Tuning a minibinder against a BrnT family toxin

The target is a BrnT family toxin from Sphaerochaeta.

Target sequence: MYTWDPEKSKKNKKKHGFSFEDIADVFDDPNLLDWADWEHSTLEETRYQCIGRHGIYLVIMIAYTDRNGVIRIISAREASPREKKAYYEYEEKRR

Starting binder: MTTTLDLSAVDPRDEGRFWPVEVEIDGEPVEAYAVVLNGHIIVIPLRDDNGRWLRGSSMPLAERDDPAALARTVERLREHLREWEASR

Co-folded model of the target and the binder:
Amino acid sequence: MYTWDPEKSKKNKKKHGFSFEDIADVFDDPNLLDWADWEHSTLEETRYQCIGRHGIYLVIMIAYTDRNGVIRIISAREASPREKKAYYEYEEKRR
Amino acid sequence: MTTTLDLSAVDPRDEGRFWPVEVEIDGEPVEAYAVVLNGHIIVIPLRDDNGRWLRGSSMPLAERDDPAALARTVERLREHLREWEASR
Repeated sequence: MYTWDPEKSKKNKKKHGFSFEDIADVFDDPNLLDWADWEHSTLEETRYQCIGRHGIYLVIMIAYTDRNGVIRIISAREASPREKKAYYEYEEKRR
Repeated sequence: MTTTLDLSAVDPRDEGRFWPVEVEIDGEPVEAYAVVLNGHIIVIPLRDDNGRWLRGSSMPLAERDDPAALARTVERLREHLREWEASR
């Protein structure tokens, strides 16, 4: 189950070419590379980041929170070259 | 039982590359990798015989030699491992 700020999703579509709804399928990537981002976390809310595929050609970096399986998308953008390198190496290490 | 994280093999200048790292959780070695991205080190444990990956944990790159930061990071990895084991 996904939630997000509708205003941020609209801004994301304008800035990056996709809304949070457009790329929410990234969380279904069996090779999703995800981690807790403790520097940007608070005592009340842990922030996570992930890198995963949307379709064949896009690799997306998403910042999100996760409370009991409810994912709140905070931001999404195309992954940088170094983030893509990490994702591809992670994908290759998958069995 | 010891719980340790050793990041000495990681070269922070080679961003995006996966480095095998030494992790011990509750006295047991855990296969893991580290990757440097965006001023952080992300440590990702490999614990699944079926190829499922556990959620990683990041720490600021500047803290990679700080024993307190290493201890917090490995404890967070232990929490992820325990959650995964509880869901099996």

All structures here are computed, so read every effect on binding as a prediction rather than a measurement.

Would the binder mutation I44F be likely to compromise its hold on the target? Unlikely; the hold is predicted to tighten. From its binder strand, Ile44 rests against the target's Leu33, while Phe44 reaches both Leu33 and Trp35. The larger aromatic side chain probably covers this hydrophobic patch better, although a couple of contacts with the target's helix slip. This design becomes the parent, the best so far and the base for further steps.

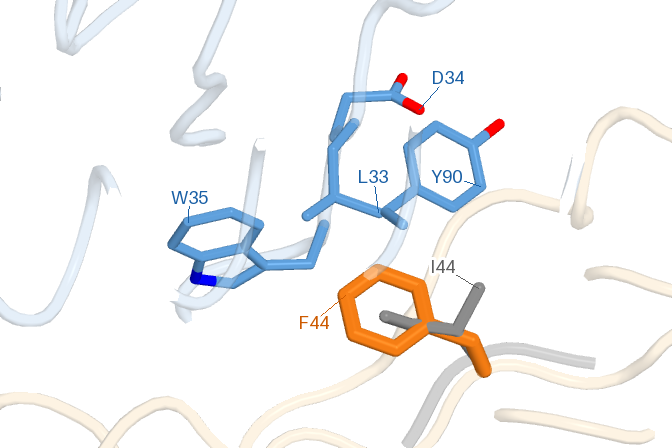
I44F beside target Leu33, Asp34, Trp35 and Tyr90, with the old side chain in gray, the new one in orange and target residues in blue. Only one of the repeated predictions is pictured each time, with dashes for its possible hydrogen bonds; the text goes by what most predictions agree on, which may be fewer bonds.

Does R64L undermine what the parent already does well? No, it is predicted to keep pace. Neither arginine nor leucine makes lasting contact with the target from this binder loop, so the parent stays.

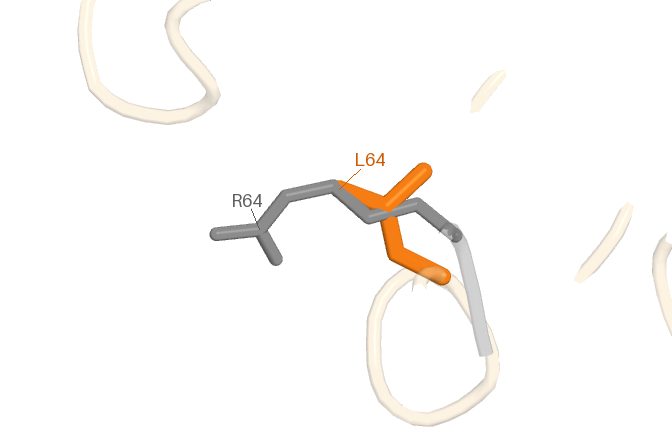
R64L, with no target residue near enough to draw.

Is E15A deleterious to binding? No, it is predicted to be neutral. Binder Glu15, in a loop, forms a salt bridge with target Arg82 and a backbone hydrogen bond to Lys85. Alanine loses both but still touches Arg82, suggesting that those polar links add little. The parent keeps Glu15.

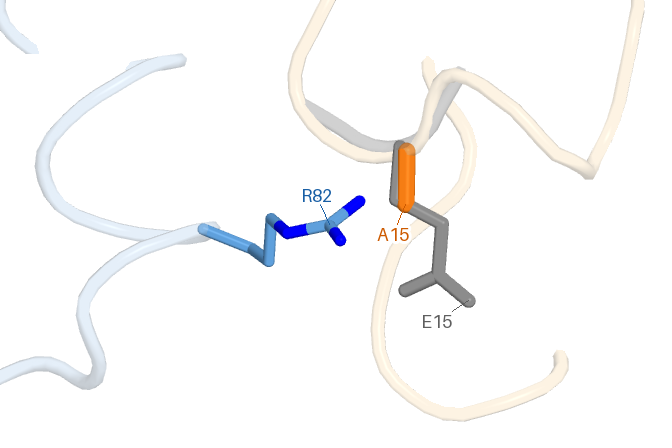
E15A next to target Arg82.

Is the G56A variant a stronger binder than the parent? No, it is predicted to be far weaker. Binder Gly56 lies in a strand that pairs, backbone to backbone, with target Asp34 and Ala36. Alanine loses those hydrogen bonds and only grazes Asp34, and the binder's Gly16 and His40 lose hydrogen bonds too. Even a methyl group seems enough to push the strands apart.

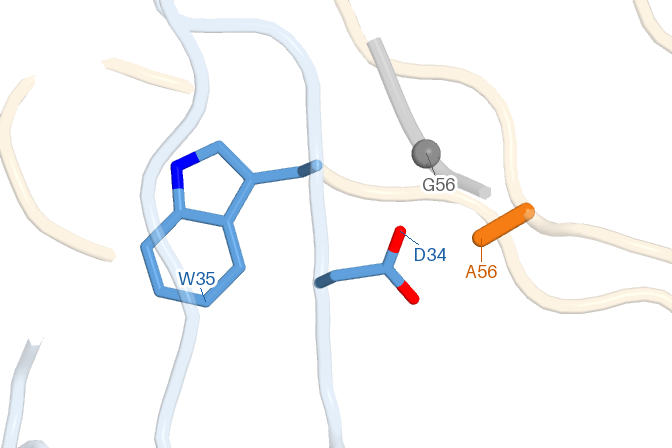
G56A alongside target Asp34 and Trp35.

Would R52D loosen the binder's grip? Unlikely; the predicted grip stays about the same. In this binder loop, aspartate replaces a like-charge encounter with target Arg94 with a salt bridge. That sounds favorable, but the Glu15 bridge to target Arg82 disappears, and an exposed ion pair may gain little over contact with water. Arg52 stays.

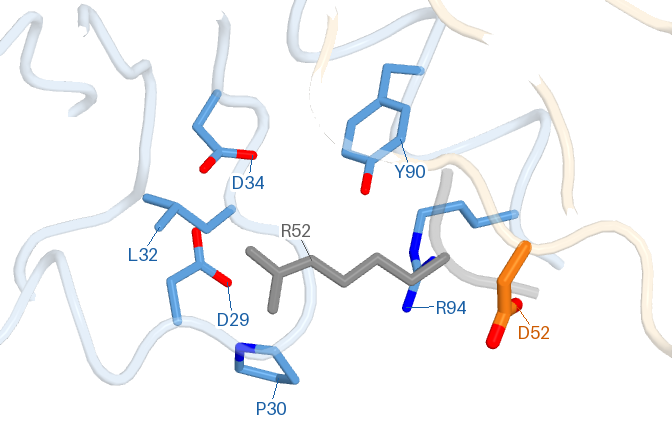
R52D with nearby target residues, including Asp34, Tyr90 and Arg94.

Does D48Q erode the parent's fit to the target? No, the modelled fit keeps pace. Neither side chain engages the target from this loop. Binder Arg52 is no longer close to target Arg94, but that brings no evident benefit, and the parent is unchanged.

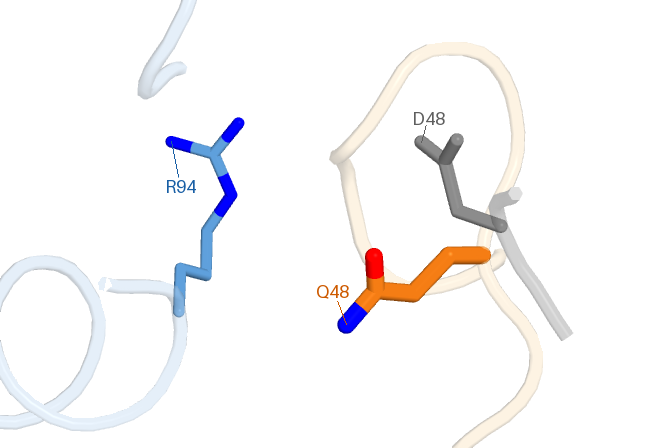
D48Q in the vicinity of target Arg94.

Is the pair F44I and N50D deleterious? Yes, binding is predicted to weaken. Back as isoleucine, binder position 44 touches target Leu33 and Tyr90 but gives up Trp35. Loop position 50 stays clear of the target either way. Losing the ring is the likely cause, given the first step, though N50D may contribute.

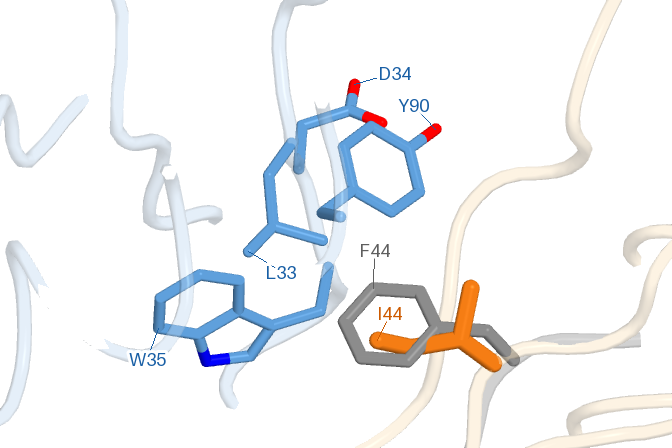
F44I among target Leu33, Asp34, Trp35 and Tyr90.

Does combining E15D with G56A make a stronger binder? No, a much weaker one is predicted. Binder Asp15 still meets target Arg82 but lacks the salt bridge and the hydrogen bond to Lys85. Ala56 again breaks the pairing with target Asp34 and Ala36. Since G56A causes a large loss on its own, it is probably enough to explain this one.

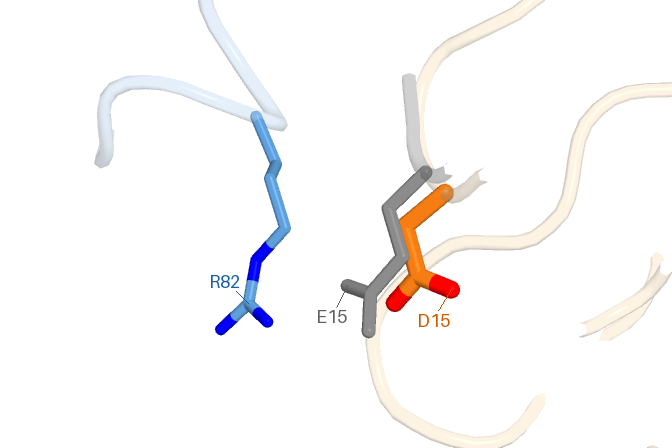
E15D beside target Arg82.

Would E15D together with L37P compromise the hold? Yes, and the predicted loss is large. This time Asp15 preserves the glutamate's contacts. Binder Leu37 leans from a strand onto Arg82 and Glu83 in the target's helix, while proline reaches only Glu83. Proline also lacks a backbone NH and tends to distort strands, making it the likelier culprit, though it is not tested alone.

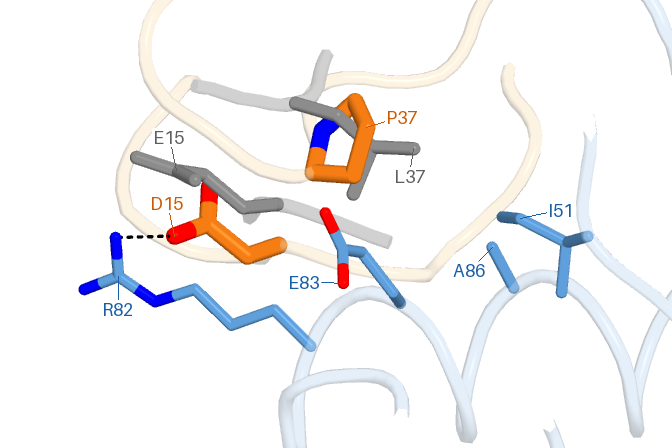
E15D and L37P with target Ile51, Arg82, Glu83 and Ala86.

Does V36I undercut the parent? No, the two are predicted to be level. Although next to Leu37 in the binder strand, position 36 has no consistent target contact as either residue. The Glu15 salt bridge drops out with no apparent cost, and Val36 stays.

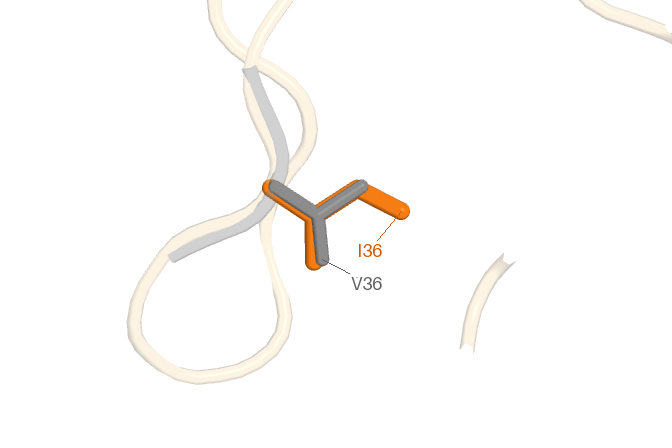
V36I, with no target residue close enough to show.

Are F18L and N50G together harmful to binding? Yes, the prediction is worse. Binder Phe18 extends from a loop across Ala86, Glu89 and Tyr90 of the target's helix. Leucine keeps those neighbors and the backbone hydrogen bond to Glu89, and adds Lys93, while position 50 still makes no contact. The contacts don't explain the decline. Leucine may fill the site less well, or glycine may loosen its loop.

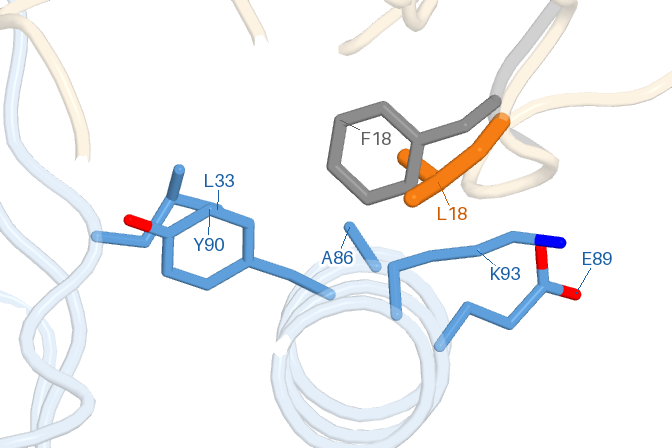
F18L against target Leu33, Ala86, Glu89, Tyr90 and Lys93.

Is the R47V variant a stronger binder than the parent? Yes, it is predicted to be stronger. Neither residue holds a contact with the target from this binder loop. Elsewhere, binder Arg52 is no longer near the like charge of target Arg94, and Glu15 and Arg55 each lose a polar link. That Arg52 change also accompanies the neutral D48Q, so the contacts offer no clear explanation. The design with Phe44 and Val47 is the new parent.

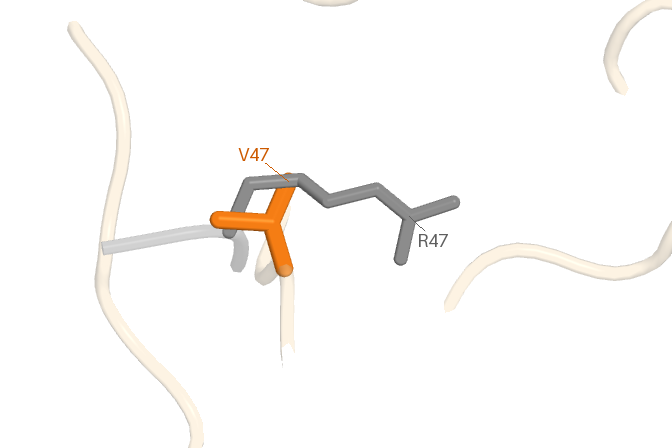
R47V, with no target residue within drawing range.

Would L46I weaken the hold? Unlikely; the modelled hold is about the same. Swapping these similar side chains in a binder loop neither makes nor breaks a target contact, and Leu46 remains.

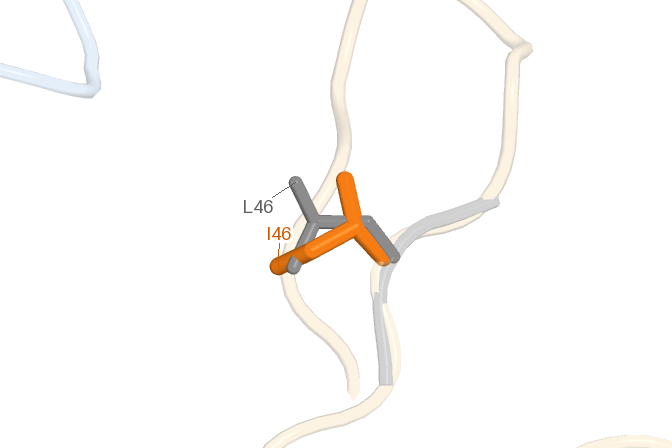
L46I, with no target residue near enough to appear.

Do T3N and P60R undermine the parent's strengths? No, they are predicted to build on them. Binder position 3, in the first strand, stays out of the interface. Further along the strand that holds Gly56, Pro60 only brushes Glu39 in a target loop, whereas Arg60 lies against it and forms a salt bridge. That charge pairing is a plausible source of the gain, but neither mutation is tested separately. Both join the parent.

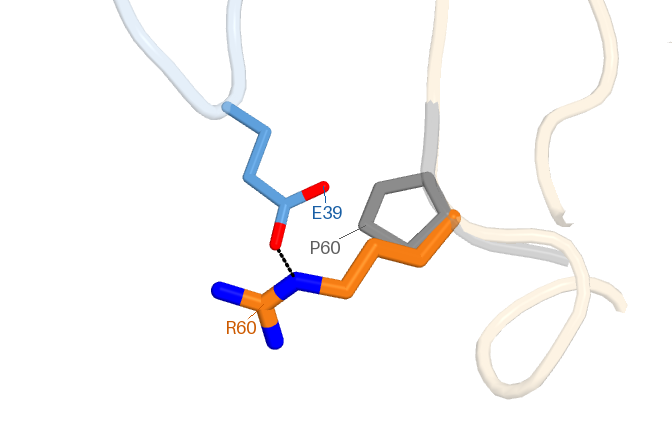
P60R next to target Glu39.

Is E15D with S57E deleterious? No, the pair is predicted to be neutral. Binder Asp15 keeps the contacts with target Arg82 and Lys85, and Glu57, in the pairing strand, hydrogen-bonds to target Trp38 as serine does. The parent stands, and this tolerance of Asp15 adds to the suspicion on L37P earlier.

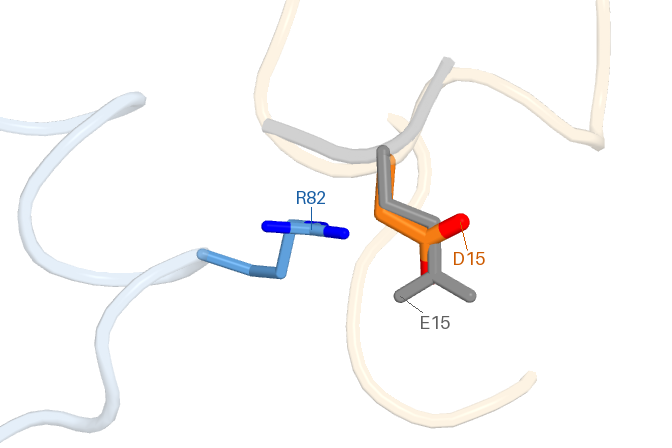
E15D close to target Arg82.

Does the variant with E15Q and F18L bind more strongly than the parent? No, predicted binding is far weaker. Binder Gln15 still touches target Arg82 but loses the backbone bond to Lys85. Leu18 gives up target Leu33 and Ala86, which Phe18 reaches in this parent, and picks up Lys93. Position 15 tolerates alanine and both F18L designs fare poorly, so the missing ring is the likelier cause, though F18L never appears alone.

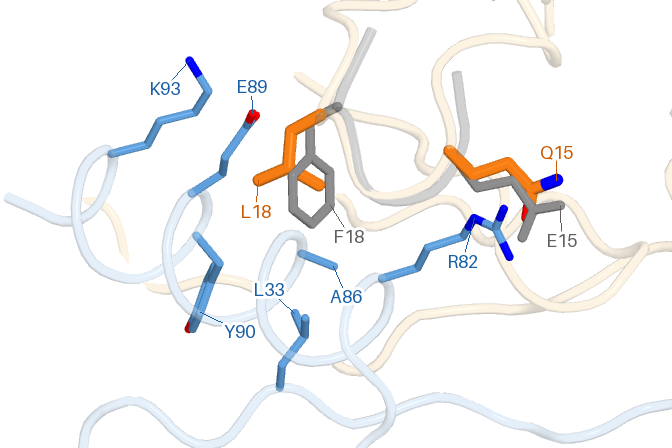
F18L and E15Q among target Leu33, Arg82, Ala86, Glu89, Tyr90 and Lys93.

Would G16V compromise the binder's hold? Yes, it is predicted to. Binder Gly16 makes a backbone hydrogen bond with target Ala86. Valine touches Arg82, Lys85 and Ala86 but loses that bond, while binder Asp14 loses its salt bridge to Lys85 and Glu15 and Phe18 each shed a contact. The branched side chain probably keeps this loop from settling against the helix, and the parent retains glycine.

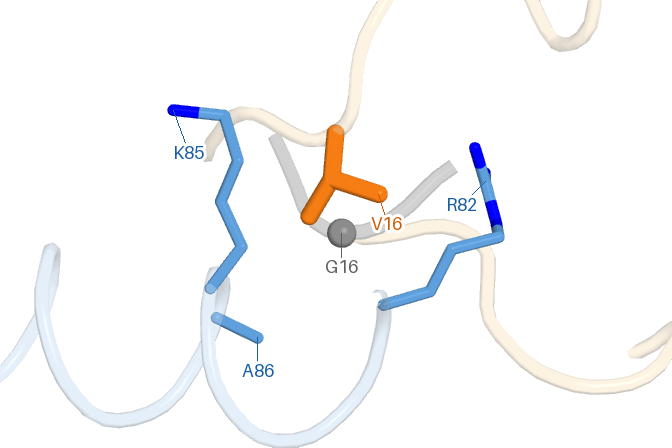
G16V facing target Arg82, Lys85 and Ala86.

The best design overall carries T3N, I44F, R47V and P60R. It is predicted to bind far better than the starting design, with a confidently modelled interface.

Final binder: MTNTLDLSAVDPRDEGRFWPVEVEIDGEPVEAYAVVLNGHIIVFPLVDDNGRWLRGSSMRLAERDDPAALARTVERLREHLREWEASR

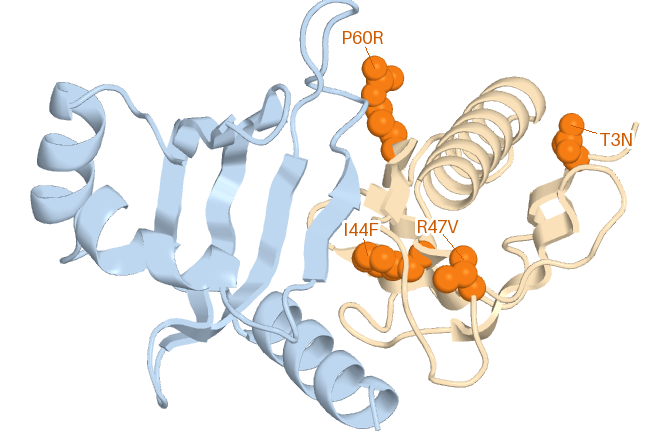
The final complex, with the target in pale blue, the binder in pale orange and the side chains that differ from the start as orange spheres.

For this target, the predictions favor a binder that pairs with its strand at Asp34 to Ala36 and fits closely against its helix from Arg82 to Lys93. Glycine suits binder position 56 at the strand and position 16 at the helix, where the side chains tried cost backbone hydrogen bonds. An aromatic ring is favored at position 44, over target Leu33 and Trp35. With less certainty, the predictions also favor phenylalanine at 18 and leucine at 37 against the helix, and arginine at 60 opposite target Glu39.

Binder Arg55, which forms salt bridges with target Asp34 and Asp66, and Trp53, which lies against Tyr90 and Lys93, also carry contacts, though neither is varied. Positions 15, 52 and 57 appear more forgiving, and a new salt bridge does not guarantee a gain. Valine is favored at 47 for reasons that remain unclear. The changes to avoid, going by these models, are adding bulk at either glycine, trading either phenylalanine for a smaller aliphatic residue, and putting proline into the strand at 37.